Nanobody substitutions against the exodeoxyribonuclease 7 small subunit

Target, the exodeoxyribonuclease 7 small subunit from Actinomycetes: MASEKKSSNSDIEAMSYEQARDELVKVVTELEQGSVPLEASLQLWERGEALASHCETWLSGARKKLDAALLKKQGE

Starting nanobody (VHH): QLQLVESGGGLVQAGGSMRLSCAASRNVSIAFWGWHRQAPGKQRELVAKIIARLALYADSVKGRFTISRDNTKNTVYLQMNSLKVEDTAVYYCAAFSFDYMRKYWGQGTQVTVSS

In silico complex, binder last:
């Protein structure tokens, strides 16, 4: 197992939504600059996708909680 | 509601070329785009991805397909050259929007390669 996958997964899971969002912007910005070698760019790419997935999961969960709260208030 | 709208699919002879387009229905910031495909009886598979200037391809399409994007039009393209019968599939556009922080999929466009 490659250690690179381990670092990409473990630190991201502990990030807040805002940390993951900001890190995703940084990853995309680094890739846009075009200065990163191809293999390191692939690692950044995989990290970017994991960050995006983390953000999406967090927001989906927050929306679910919000929808539940709104339905509860409507029933009151 | 953000929608991805694909166009350009259809019937083409083996050895031919086809260009797919996919446009976001709103002016949004896209972190990355992808093209996937699903052939009958198979799982959906990645064809190409683009983030920033970096493009990655499935081995089965390297050298034949080119993904590109136009950020000013919120559009991604897939140029498919030297098409083979095995490229026959429904092709799906995917995009991750910074504005919504979620992945969106298009409805798919059929590409059929006849011998």
């Amino acid at each position: 197992m490659a250690s690179e996958k381990k670092s990409s997964n473990s630190d991201i899971e502990a990030m807040s939504y805002e940390q993951a969002r900001d890190e995703l912007v940084k990853v995309v910005t680094e890739l846009e600059q075009g200065s990163v070698p191809l293999e390191a760019s692939l690692q950044l790419w995989e990290r970017g996708e994991a960050l995006a997935s983390h953000c999406e999961t967090w927001l989906s969960g927050a929306r679910k909680k919000l929808d539940a709260a709104l339905l509860k208030k409507q029933g009151e | 509601q953000l929608q991805l709208v694909e166009s350009g699919g259809g019937l083409v002879q083996a050895g031919g070329s086809m260009r797919l387009s996919c446009a976001a229905s709103r002016n949004v910031s896209i972190a990355f785009w992808g093209w996937h495909r699903q052939a009958p009886g198979k799982q959906r598979e990645l064809v190409a991805k683009i983030i920033a200037r970096l493009a990655l391809y499935a081995d089965s399409v390297k050298g034949r397909f080119t993904i590109s994007r136009d950020n000013t039009k919120n559009t991604v393209y897939l140029q498919m050259n030297s098409l083979k019968v095995e490229d026959t599939a429904v092709y799906y556009c995917a995009a991750f929007s910074f504005d919504y922080m979620r992945k969106y999929w298009g409805q798919g466009t059929q590409v059929t390669v006849s011998s």

Residues were numbered sequentially along each chain, not by an antibody scheme. All structures and outcomes here were computed rather than measured, and real binding may differ.

The site was almost entirely helical. It offered a hydrophobic surface that included target Leu24, Val28, Leu31, Trp45 and Ala52, along with the acidic Glu32, Glu49 and Glu56. The binder's CDR2 covered the region around target Leu31 and Trp45, CDR1 met target Ala52, and CDR3 reached across Leu24 toward Tyr17 and Cys55. Binder Lys49 and Arg69 formed salt bridges with target Glu49 and Glu32, respectively. Each trial was made on the best design so far, called the template, and compared with it.

The first trial changed binder Ala52 to Phe, in CDR2. Computed binding went down sharply. The alanine had rested against target Leu31 and Glu32, and with phenylalanine there the binder could not be placed reliably. A methyl group lets a loop approach a helix closely, so the ring probably needed more room than was available.

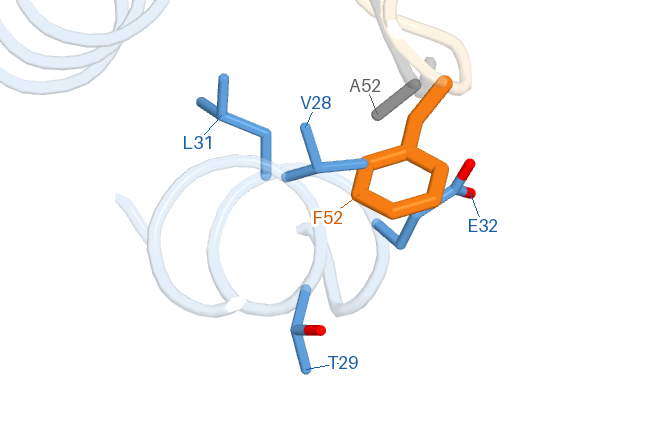
Binder Ala52 to Phe, laid onto the template's pose, with the old side chain gray, the new one orange, and target Val28, Thr29, Leu31 and Glu32 blue. In every panel, a dashed line is a polar contact in that particular model; a bond that most other predictions lack is treated as absent in the text.

Binder Leu54 to Phe, also in CDR2, was predicted to diminish binding. Both side chains lay against target Ser41 and Trp45, so the contacts alone did not explain the loss. An aromatic ring beside a tryptophan does not necessarily fit better than a branched aliphatic group.

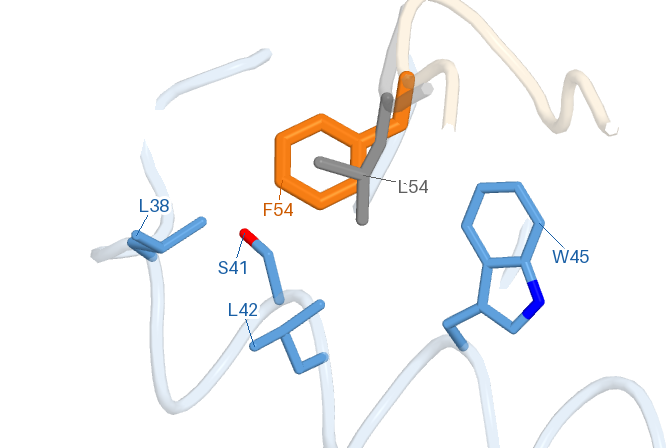
Binder Leu54 to Phe, with target Leu38, Ser41, Leu42 and Trp45.

In CDR1, binder Phe32 to Tyr was computed to be strongly unfavorable. The phenylalanine had touched target Ala52, whereas the variant had no dependable bound arrangement. Tyrosine adds only a hydroxyl, which suggested that the tip of this ring had either no spare space or no partner for a polar group.

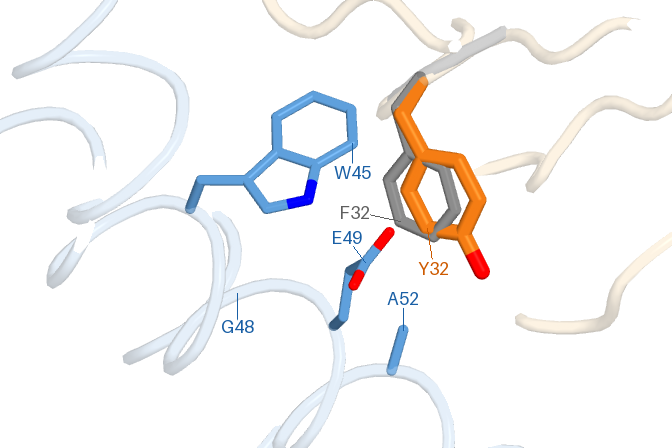
Binder Phe32 to Tyr, near target Trp45, Gly48, Glu49 and Ala52.

Binder Phe98 to Tyr, in CDR3, left computed binding essentially unchanged. Either ring contacted target Leu24, Val25 and Val28. The hydroxyl appeared to be tolerated here without contributing anything, and the template kept its phenylalanine.

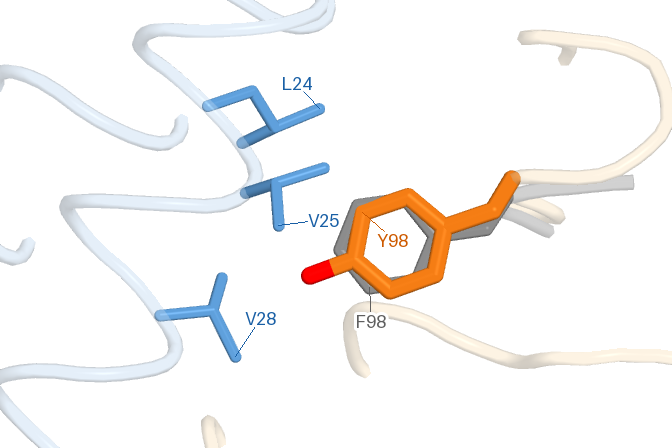
Binder Phe98 to Tyr, beside target Leu24, Val25 and Val28.

With binder Arg53 to Leu, in CDR2, computed binding went down. The arginine had only grazed target Leu31, Glu32, Gln33 and Gly34, yet the variant's position on the target became uncertain. Such light contact explained little, although a positive charge near Glu32 may have been useful.

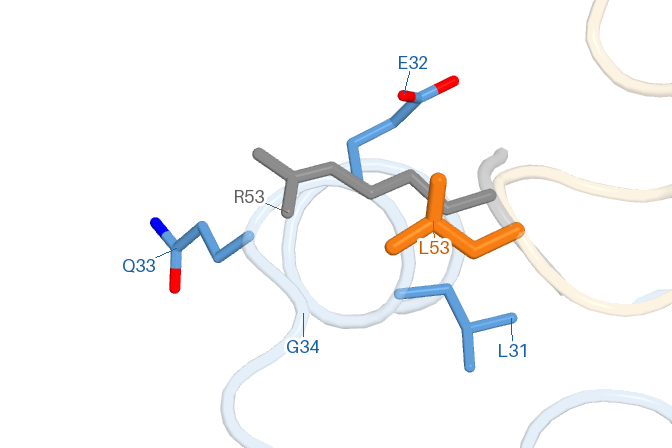
Binder Arg53 to Leu, with target Leu31, Glu32, Gln33 and Gly34.

Binder Ala52 to Leu was predicted to diminish binding greatly. The alanine's fit against target Leu31 and Glu32 gave way to a complex too uncertain to interpret. Since an aliphatic side chain fared as poorly as the aromatic one, bulk was the likely problem with both.

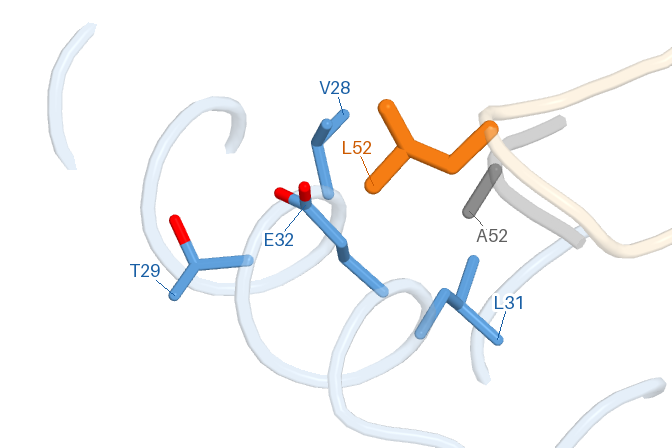
Binder Ala52 to Leu, near target Val28, Thr29, Leu31 and Glu32.

Reversing a CDR3 charge, binder Arg102 to Glu, was computed to be unfavorable. The arginine had lain against target Glu56 while also sitting near the like-charged target Arg63. No trustworthy placement emerged for the variant. Any relief of repulsion from Arg63 may have been outweighed by putting an acid next to Glu56.

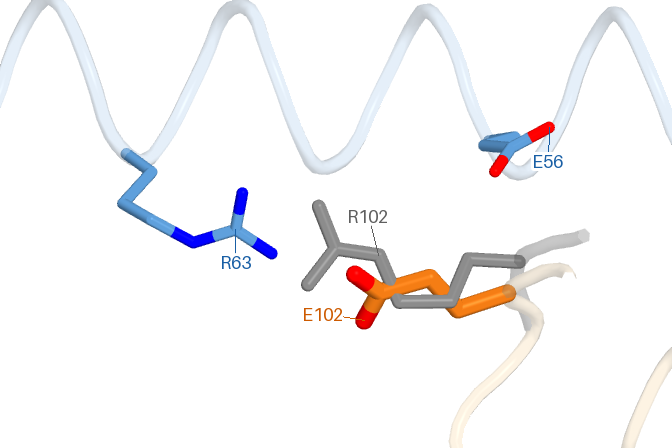
Binder Arg102 to Glu, with target Glu56 and Arg63.

Binder Ile51 to Phe, in CDR2, was predicted to boost binding. The ring kept the isoleucine's contacts with target Val28, Leu31 and Trp45 and extended to Gly48 and Glu49. Binder Phe32 also gained contact with target Glu49. A glycine can leave a hollow on a helix surface, and the larger side chain plausibly filled it. This variant became the template.

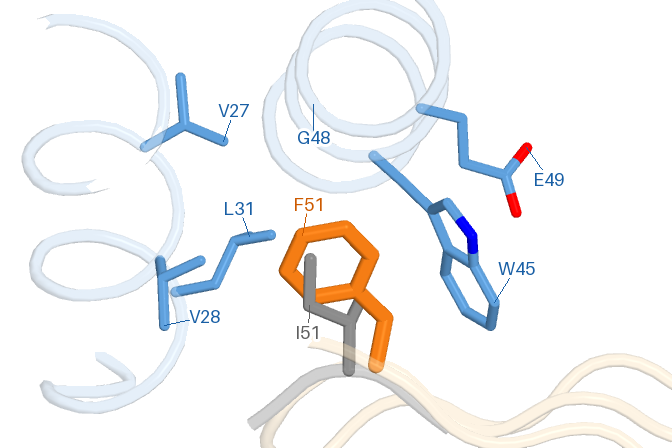
Binder Ile51 to Phe, among target Val27, Val28, Leu31, Trp45, Gly48 and Glu49.

On the template carrying Phe51, binder Phe32 to Leu sent computed binding far down. The ring had spanned target Glu49 and Ala52, and without it the binding mode was unresolved. Together with the tyrosine result, this pointed to a position that needed the shape of a phenyl ring with a nonpolar tip.

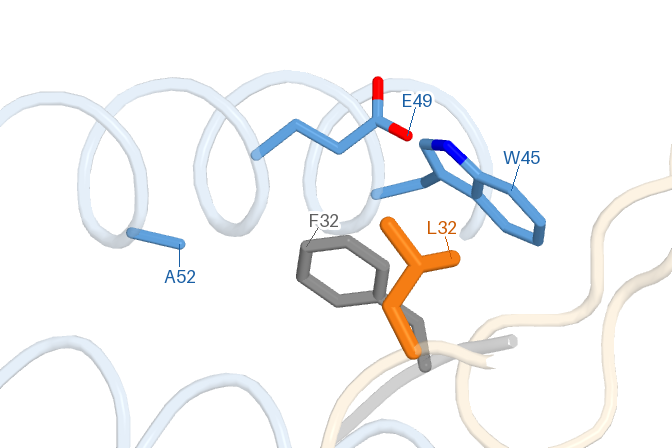
Binder Phe32 to Leu, beside target Trp45, Glu49 and Ala52.

The substitution of binder Leu54 to Gln was computed to be unfavorable. Glutamine still reached target Ser41 and Trp45, as leucine had. With the partners unchanged, the likely cost was chemical, since an amide gives up favorable interactions with water when it lies against a largely nonpolar surface.

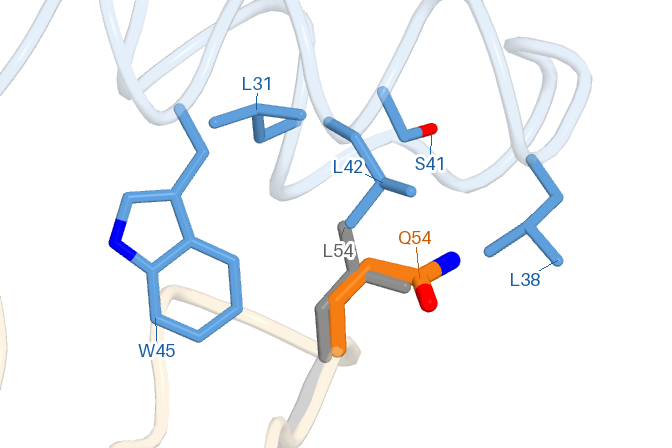
Binder Leu54 to Gln, with target Leu31, Leu38, Ser41, Leu42 and Trp45.

Binder Phe98 to Trp was predicted to diminish binding by a wide margin. In this template the phenylalanine leaned on target Leu24 and Val28, but the tryptophan variant could not be positioned with confidence. The broad double ring may have crowded a spot that had earlier accepted a hydroxyl at the ring's tip.

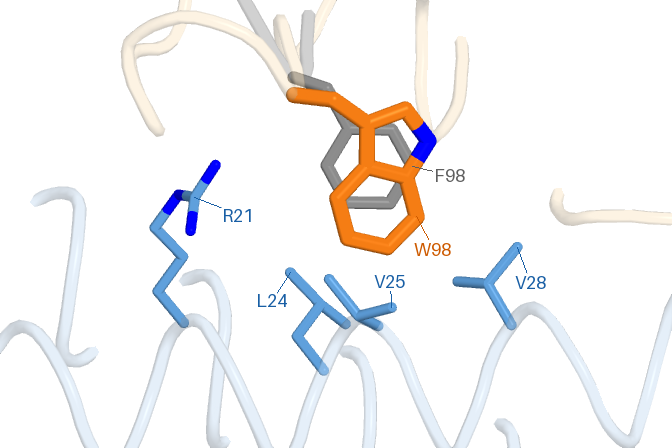
Binder Phe98 to Trp, near target Arg21, Leu24, Val25 and Val28.

Binder Ala52 to Phe was then tried with Phe51 beside it, and computed binding again went down steeply. As before, no credible complex replaced the one in which alanine met target Leu31 and Glu32. The neighboring substitution had apparently opened no room for a ring.

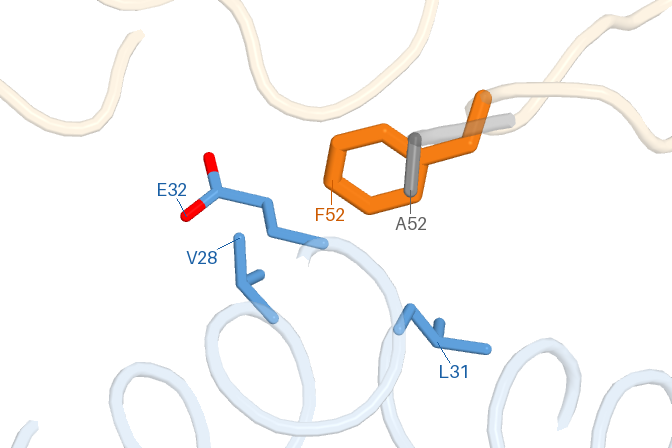
Binder Ala52 to Phe, with target Val28, Leu31 and Glu32.

In CDR3, binder Phe96 to Tyr was predicted to diminish binding. Tyrosine kept the contact with target Ala52 and added a hydrogen bond to that residue's backbone. Elsewhere, however, binder Phe32, Leu56 and Met101 lost their respective contacts with target Glu49, Leu42 and Leu24. Accommodating the hydroxyl may have shifted the binder, costing more in packing than the hydrogen bond returned.

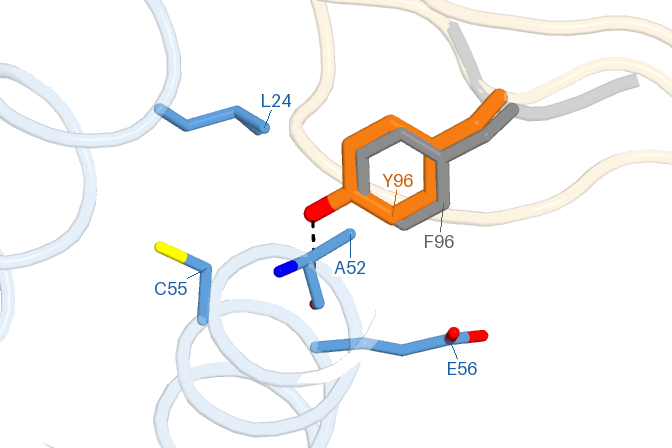
Binder Phe96 to Tyr, beside target Leu24, Ala52, Cys55 and Glu56.

Changing binder Met101 to Trp, also in CDR3, was computed to be highly unfavorable. Methionine had nestled among target Tyr17, Arg21, Leu24, Cys55 and Leu59, while the variant gave no well-defined complex. A slender, flexible side chain can follow an irregular pocket, which a rigid indole probably could not do here.

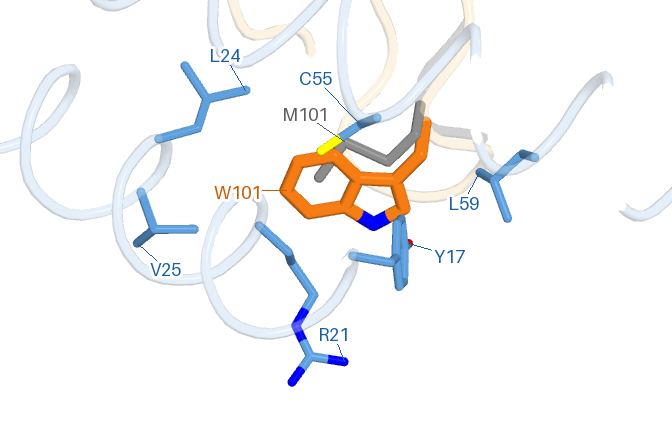
Binder Met101 to Trp, among target Tyr17, Arg21, Leu24, Val25, Cys55 and Leu59.

After binder Leu54 to Asn, computed binding went down. Asparagine retained target Trp45 but lost Ser41. Binder Lys49 gained packing against target Glu49, while binder Phe32, Leu56 and Met101 parted from target Glu49, Leu42 and Leu24, respectively. Leucine had now outperformed a ring and two amides, suggesting that both its shape and its hydrophobicity mattered.

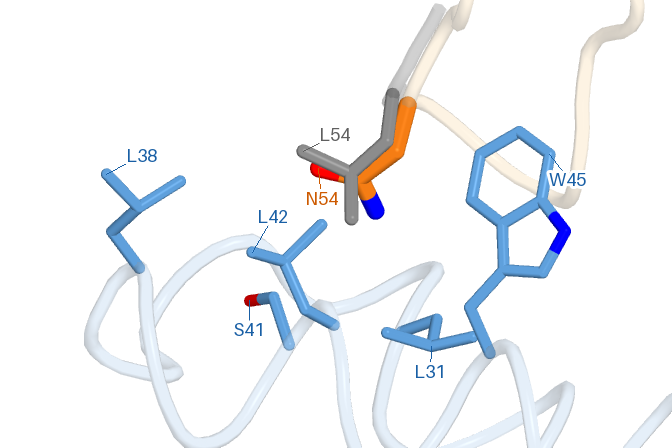
Binder Leu54 to Asn, with target Leu31, Leu38, Ser41, Leu42 and Trp45.

Binder Lys49 to Tyr, in CDR2, was predicted to diminish binding severely. Lysine had served two roles, lying along target Trp45 and forming a salt bridge with target Glu49. The variant's contacts were too uncertain to read, but tyrosine cannot supply that charge, and its ring may also have crowded the tryptophan.

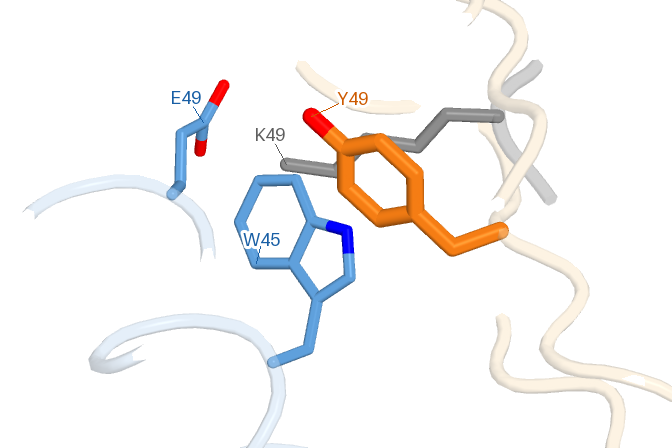
Binder Lys49 to Tyr, near target Trp45 and Glu49.

With binder Phe98 to Leu, computed binding went up sharply. Leucine contacted target Leu24 and Val28 just as phenylalanine had, so new partners did not account for the gain. A compact, branched side chain may have meshed better with this aliphatic patch. That reading also fitted the large loss with the wider tryptophan and the neutral result with tyrosine on the earlier template. The substitution was kept.

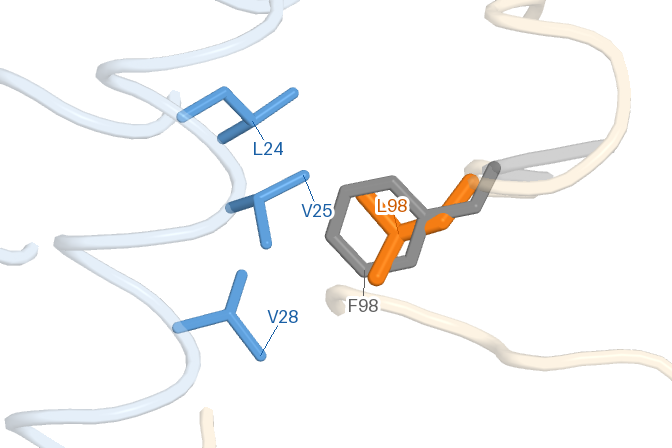
Binder Phe98 to Leu, beside target Leu24, Val25 and Val28.

The best design overall carried Ile51 to Phe and Phe98 to Leu. Its predicted binding was far better than that of the starting nanobody, and its interface was modelled with confidence.

Final sequence: QLQLVESGGGLVQAGGSMRLSCAASRNVSIAFWGWHRQAPGKQRELVAKIFARLALYADSVKGRFTISRDNTKNTVYLQMNSLKVEDTAVYYCAAFSLDYMRKYWGQGTQVTVSS

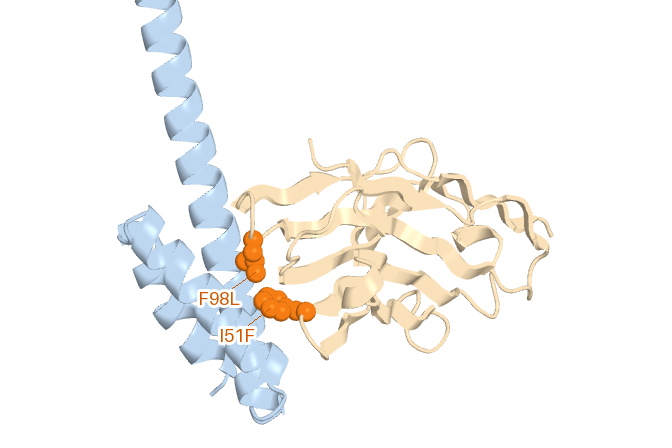
The whole final complex, with the target pale blue, the binder pale orange, and binder Phe51 and Leu98 as orange spheres.

For this target, the predictions favored hydrophobic side chains closely matched in size to each part of the helical surface. Binder position 51 preferred phenylalanine to isoleucine, reaching across target Val28, Leu31, Trp45 and Gly48, while binder position 98 preferred leucine to a ring against target Leu24 and Val28. The binder also did best with a small Ala52 against target Leu31 and Glu32, an aliphatic Leu54 on target Trp45, the plain rings of Phe32 and Phe96 over target Ala52, and a flexible Met101 among target Tyr17, Arg21, Leu24 and Cys55.

Around that core, the predictions favored keeping the binder's positive charges near the target's acids: Lys49 with Glu49, Arg102 with Glu56 and, more tentatively, Arg53 near Glu32. The salt bridge from binder Arg69 to target Glu32 and the backbone hydrogen bond from binder Lys103 to target Glu56 persisted but were not tested. The binder changes to avoid, by these predictions, were added bulk at 52, tryptophan at 98 or 101, a hydroxyl on the rings at 32 or 96, leucine at 32, a ring or an amide at 54, and loss of the basic side chains at 49, 53 and 102.